Scientist: How does a small helical binder grip a surface where exposed hydrophobic side chains lie among charged ones? The target is the ATP synthase epsilon chain from a Chthoniobacterales bacterium.

Target: MAAKIHFEIVSPAGVSRSGEVDMVVLPTTTGEIGVLPHHEPVMTMLEPGEMAVTHDGKTTYAALGEGFAQITPGRISILTDMVAGEGEIDEDAVAKAVERAQTALANAANLSDEEASALEAGLKRNLAMLGVKRRRRSA

Starting minibinder: SLSLEEFEEELKFYIREIKKTKGSKRKIAFKDFILVAFAFIRKSKRKGKDYGKAFKLFEEVIKILKS

This is the structural model for those sequences.
């Protein structure tokens, strides 16, 4: 049998996704990391971005929020505040949220560091969702 | 600024909040846990300290959310 990764995503609402997959690419704070079944143990911080999951030659994408990935041989556990696949993304609503966040950040002189950081994280999440949605149109 | 020990106590506090809450209160505690965890790991790296304790605390949160 081909080696697989036991993959799960956990959010405040519980397990959002789980299954057996061939490979996962994660958006870490230091760049993308590709995870195969025999990857050595590592724990890394995730930034908002696109996750790619490959199963039986087919790659699907989801947007992730901030979180952590715990990687062990044959297993990935992702702890995140948000996961959204293509079918869960309203492109128009997300595009409007991006515009609002960009406007608010343009007025950053009136924001605390904490407020600005939260807006930037939210903006990154929304940009990841747009990227997931639009990937199918320009591939 | 917080010491590493103070950050660790904040992490444990938010783990307890995640465990005893649901819904929107849990989401808020989870967000705070992530923020403090990022700060803890960044400070540990700057001081050349082992941050393996954060690893165990993340495992605990995963167990809570899966239960």

Colleague: It has to cover the greasy parts of the target's strands and loops without stranding charges away from water. The structures and binding effects here all come from computer prediction, not measurement. Each mutant is compared with the parent sequence, the best design so far.

Scientist: The binder's A37, in helix 2, touches target F68. Is A37Y bad news for binding?

Colleague: No, it's predicted to be neutral. Tyrosine also reaches target M43, but binder F38 and I41 each lose a contact, so the changes may cancel. The parent sequence stays.

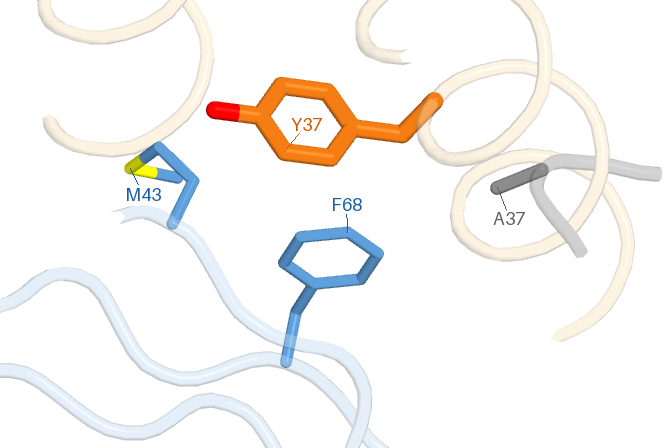
A37Y beside target M43 and F68, with the old side chain gray, the new one orange and target residues blue. These views use one predicted model apiece and draw its polar contacts as dashes; the text counts only contacts that most of the models share.

Scientist: Binder F30, also in helix 2, sits against target P12, L79, T80 and D81. How does F30W compare with the parent sequence?

Colleague: Its predicted affinity falls far short. Tryptophan keeps those neighbors and adds target G67, but binder V61 loses target L79. The larger ring may wedge the surfaces apart.

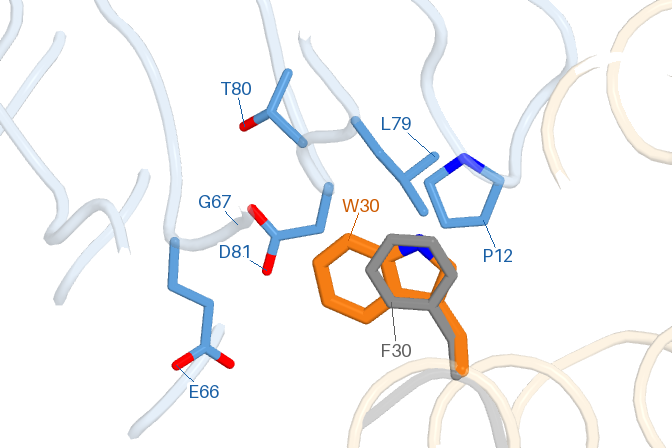
F30W near target P12, L79 and D81, with the old binder laid onto the new pose.

Scientist: Binder K27 touches target P12, K31 has no steady partner, and F55, in helix 3, meets target M43 and Q70. Does K27L/K31R/F55W retain, exceed or fall short of the parent's binding?

Colleague: It exceeds it in the prediction and becomes the parent sequence. R31 forms a salt bridge with target D81, despite nearby target R125. W55 adds target V42 and T72 and a backbone hydrogen bond with Q70, while L27 only grazes the target. The charge pair and broader ring could both help, but their shares are unknown.

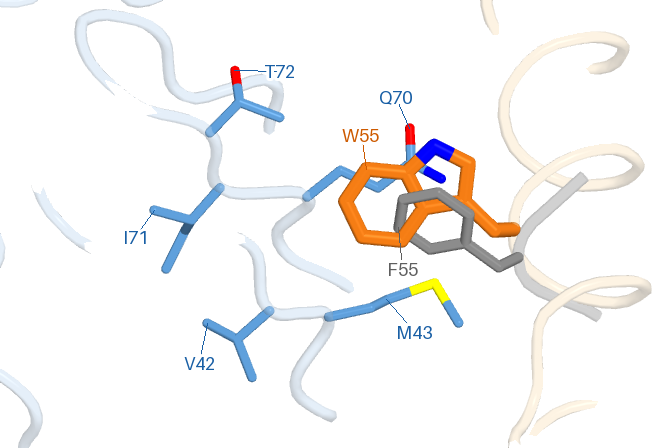
F55W with target V42, M43, Q70 and T72.

Scientist: With those contacts at binder L27 and W55, and L65 against target V10, S11 and P12, does L27M/W55Y/L65D make a weaker binder?

Colleague: Yes, far weaker by prediction, with no reliable placement on the target. Putting aspartate against hydrophobic V10 and P12 is a plausible cost, though it isn't tested alone.

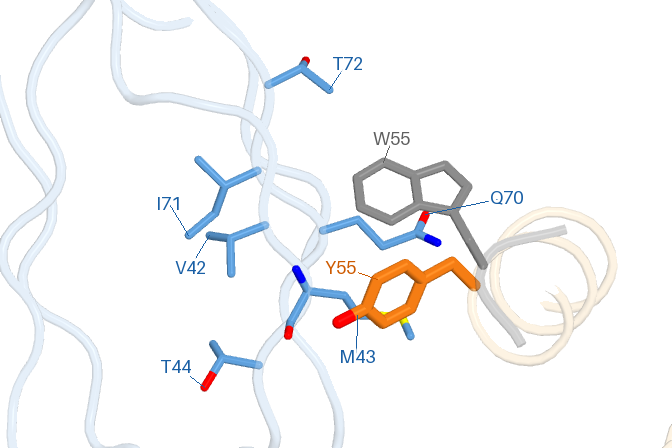
W55Y near target M43 and Q70, with the mutant laid onto the earlier design's pose.

Scientist: Binder F58, in helix 3, rests on target M43 and F68. Does F58I hurt?

Colleague: No, predicted binding rises, and we carry it forward. Isoleucine keeps both partners, and binder E59 regains an earlier hydrogen bond to target Q70, although W55 loses its own. A smaller hydrophobic side chain may let the helix settle more comfortably.

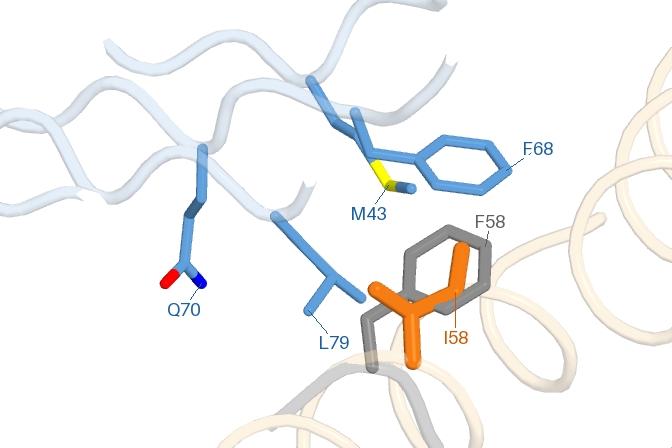
F58I among target M43, F68, Q70 and L79.

Scientist: Binder I41 lies against target M45 and F68, and E59 has that hydrogen bond. How does I41F/E59Y compare?

Colleague: It's predicted to bind far worse, and its position is uncertain. Two new rings may crowd the interface, and the carboxylate facing target Q70 is gone. Either mutation could be responsible.

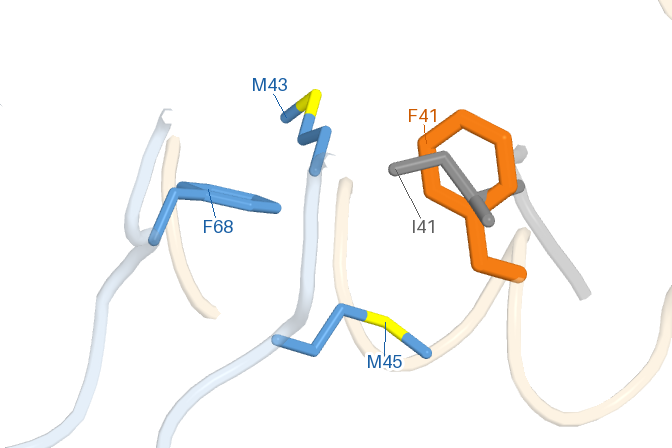
I41F near target M43, M45 and F68, with the mutant laid onto the earlier design's pose.

Scientist: In binder helix 2, R31 pairs with target D81, I34 touches target E66 and F68, and F38 touches those two plus M45. Where does R31L/I34V/F38M land?

Colleague: Below the parent sequence in predicted binding. L31 touches D81 but cannot form a salt bridge, V34 loses E66, and M38 trades E66 for target G67. The missing charge pair is a likely contributor.

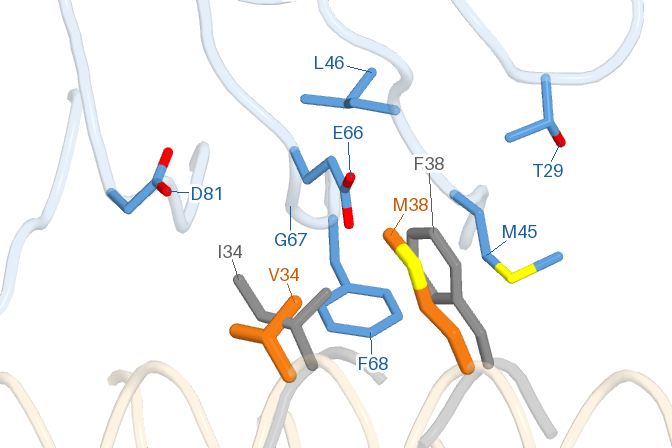
F38M and I34V with target M45, E66, G67 and F68.

Scientist: Binder F30 still lies between target P12 and L79. Does F30K weaken binding?

Colleague: Yes, the predicted loss is large. Lysine merely brushes target G14, and binder R31 loses its salt bridge. A charge probably cannot replace hydrophobic cover here.

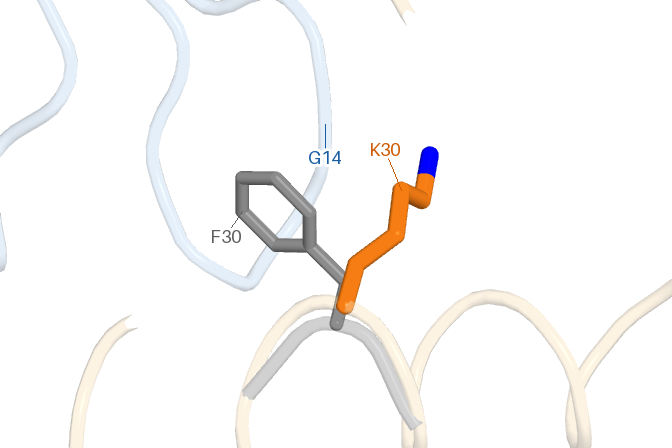
F30K near target G14, with the old binder laid onto the new pose.

Scientist: Is R31W, replacing the binder arginine paired with target D81, bad news?

Colleague: Yes, predicted binding suffers badly. Tryptophan still touches D81 and even hydrogen bonds to it, but has no positive charge. Together with the leucine mutant, this suggests that the salt bridge matters more than simple contact.

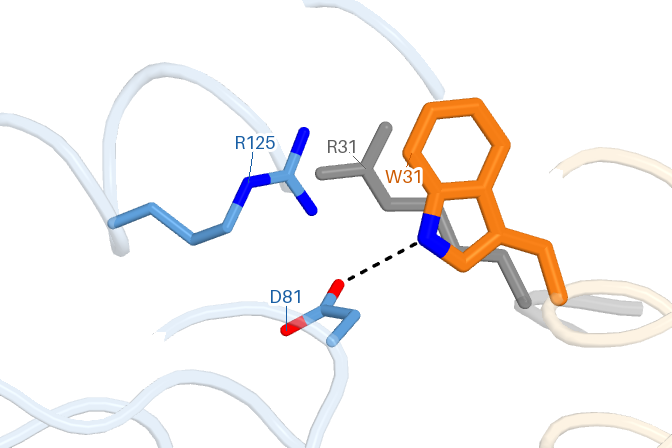
R31W beside target D81 and R125.

Scientist: Binder L27 grazes target P12 and D81, F30 covers P12 and L79, and L65 meets V10 and P12. How does L27F/F30V/L65I compare?

Colleague: Far worse in the prediction, with no dependable pose. All three remain hydrophobic, so shape may be the problem around target P12. Valine and isoleucine also favor helices less than leucine does.

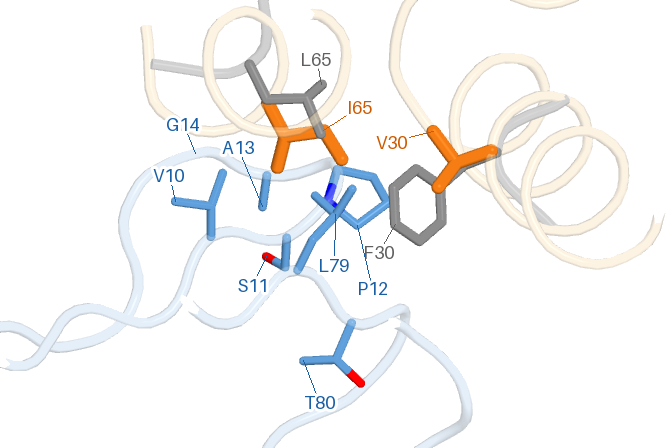
L65I and F30V near target V10, P12 and L79, with the mutant laid onto the earlier design's pose.

Scientist: F30L/F38K changes two binder rings, one against target P12, L79, T80 and D81, the other against M45, E66 and F68. Does it match the parent's binding?

Colleague: It's predicted to exceed it, giving a new parent sequence. L30 keeps P12 and L79. K38 still lies along M45 and F68, while forming a salt bridge with E66 and a hydrogen bond to the backbone of target L46. Lysine's hydrocarbon stem and charged tip seem to suit this boundary, though neither mutation is isolated.

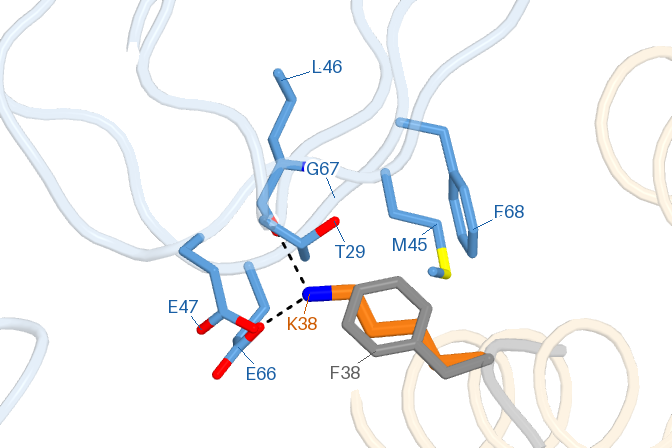
F38K with target M45, L46, E66 and F68.

Scientist: Binder I34 now touches target E66, G67 and F68, W55 touches M43, T44 and F68, and K66 pairs with target E8. Is I34H/W55E/K66D a weaker binder?

Colleague: Yes, much weaker as modelled, and it cannot be placed with confidence. Two hydrophobic side chains turn polar, and aspartate would presumably repel E8. Any of these could contribute.

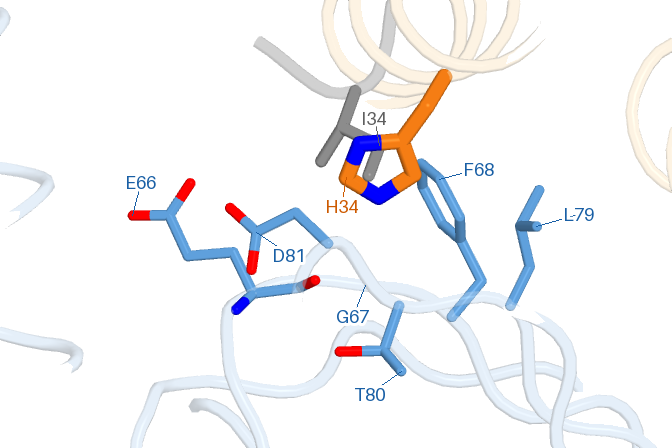
I34H near target E66, G67 and F68.

Scientist: Binder L27 contacts target P12 and D81, E59 bonds to Q70, and L65 meets V10 and P12. Does L27F/E59I/L65F hurt?

Colleague: Yes, predicted binding drops sharply, leaving no trustworthy pose. Two rings may overcrowd target P12, and isoleucine cannot supply the side-chain hydrogen bond to Q70.

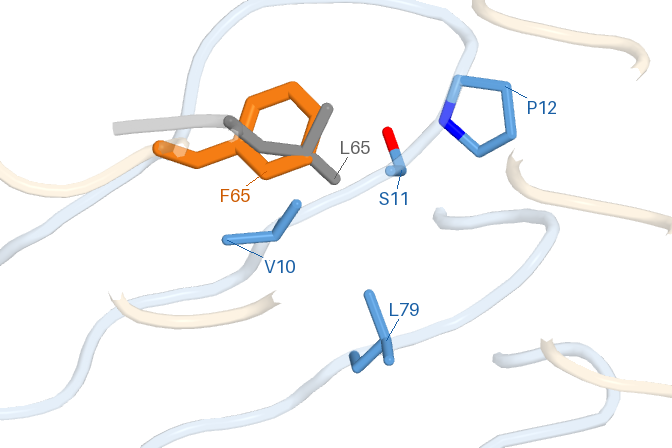
L65F near target V10, S11, P12 and L79.

Scientist: Binder F7, in helix 1, and F40, in helix 2, have no steady target contacts. How does F7L/F40Y compare?

Colleague: It closely matches the parent's predicted affinity and isn't kept. Neither replacement engages the target, which probably explains the indifference.

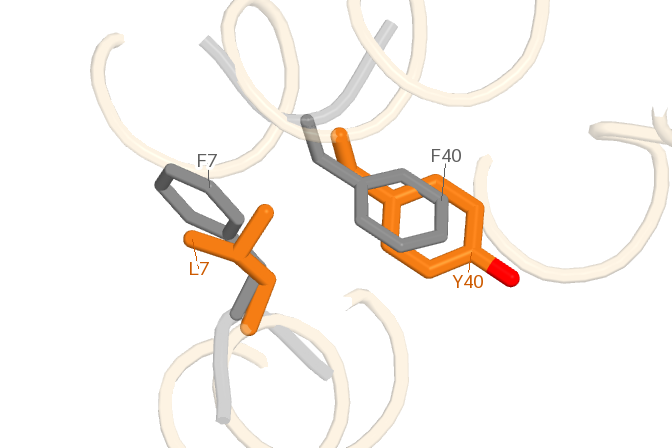
F7L and F40Y, with no target residue close enough to be drawn.

Scientist: Binder I62, in helix 3, touches target L79. Does I62K keep the parent's level of binding?

Colleague: It retains it, by prediction, and the parent sequence stays. Lysine keeps L79, adds target V10 and hydrogen bonds to target S77, but binder E59 loses its bond to Q70. That may be an even trade.

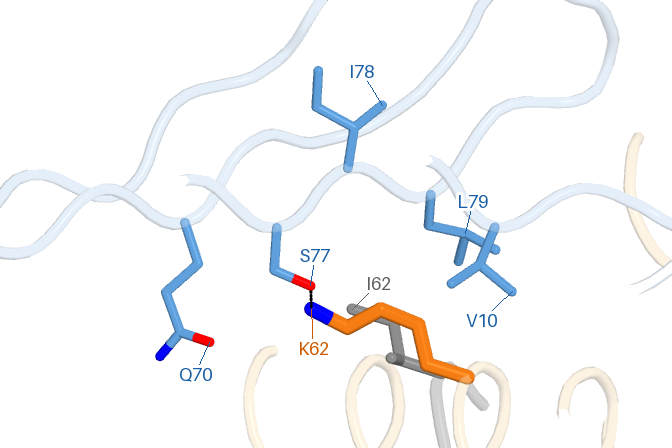
I62K with target V10, S77 and L79.

Scientist: Binder L30 covers target P12 and L79, I34 spans E66 to F68, and L65 meets V10 and P12. Does L30F/I34V/L65S weaken binding?

Colleague: Yes, greatly, in the prediction. F30 touches more target residues, but V34 loses G67, and both S65 and binder R26 lose P12. Phenylalanine served at position 30 in earlier parents, so I suspect the two shortened side chains, without being able to prove it.

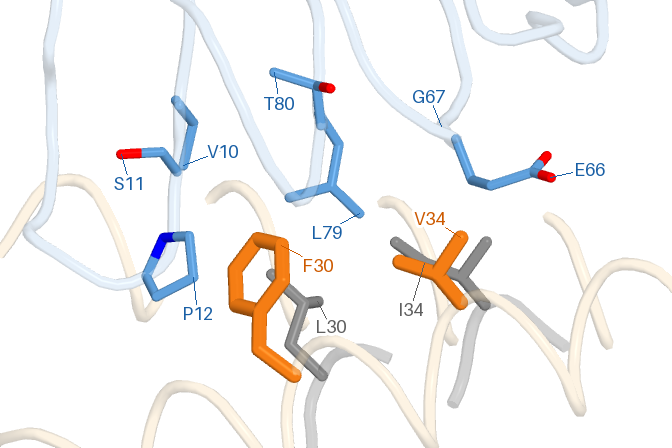
L30F and I34V with target P12, E66, G67 and L79.

Scientist: Binder W55 lies over target M43, T44 and F68, and I58 touches F68. Is W55F/I58F bad news?

Colleague: Yes, predicted binding suffers. F55 keeps only M43, while F58 spreads to target M43, Q70 and L79. This agrees with the earlier preference for isoleucine at 58, though losing tryptophan may also count. More contacts need not mean a better fit.

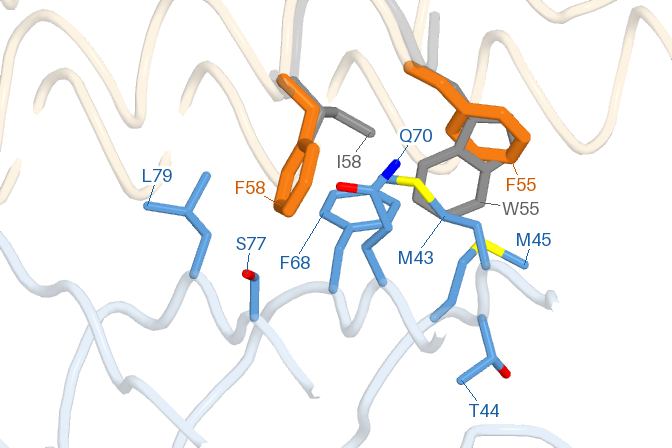
I58F and W55F with target M43, F68, Q70 and L79.

Scientist: Which design is best overall?

Colleague: The one carrying K27L/F30L/K31R/F38K/F55W/F58I. It's predicted to bind far better than the start, with a confidently modelled interface.

Final sequence: SLSLEEFEEELKFYIREIKKTKGSKRLIALRDFILVAKAFIRKSKRKGKDYGKAWKLIEEVIKILKS

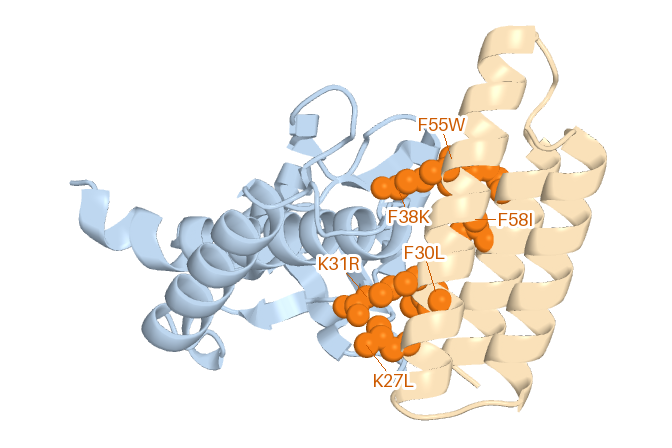
The final complex, with the target pale blue, the binder pale orange and side chains that differ from the start as orange spheres.

Scientist: So what does this target want from a binder?

Colleague: The predictions favor a closely fitted hydrophobic center on helices 2 and 3. Binder leucines 27, 30 and 65 surround target P12, while V61 and I62 join L30 over target L79. Binder I34, I41, W55 and I58 cover the target's M43, M45 and F68 patch, with isoleucine preferred to phenylalanine at 58.

Around that center, they favor positive side chains facing acids: binder R31 with target D81, K38 with E66, R42 with E47, and K66 with E8. Binder E59 supplies a hydrogen bond to target Q70.

They argue against tryptophan or lysine at binder position 30 and against tryptophan in place of R31. Polar replacements at 34, 55 and 65, and rings at 27, 41 and 65, also look risky, although that evidence comes only from combined mutations.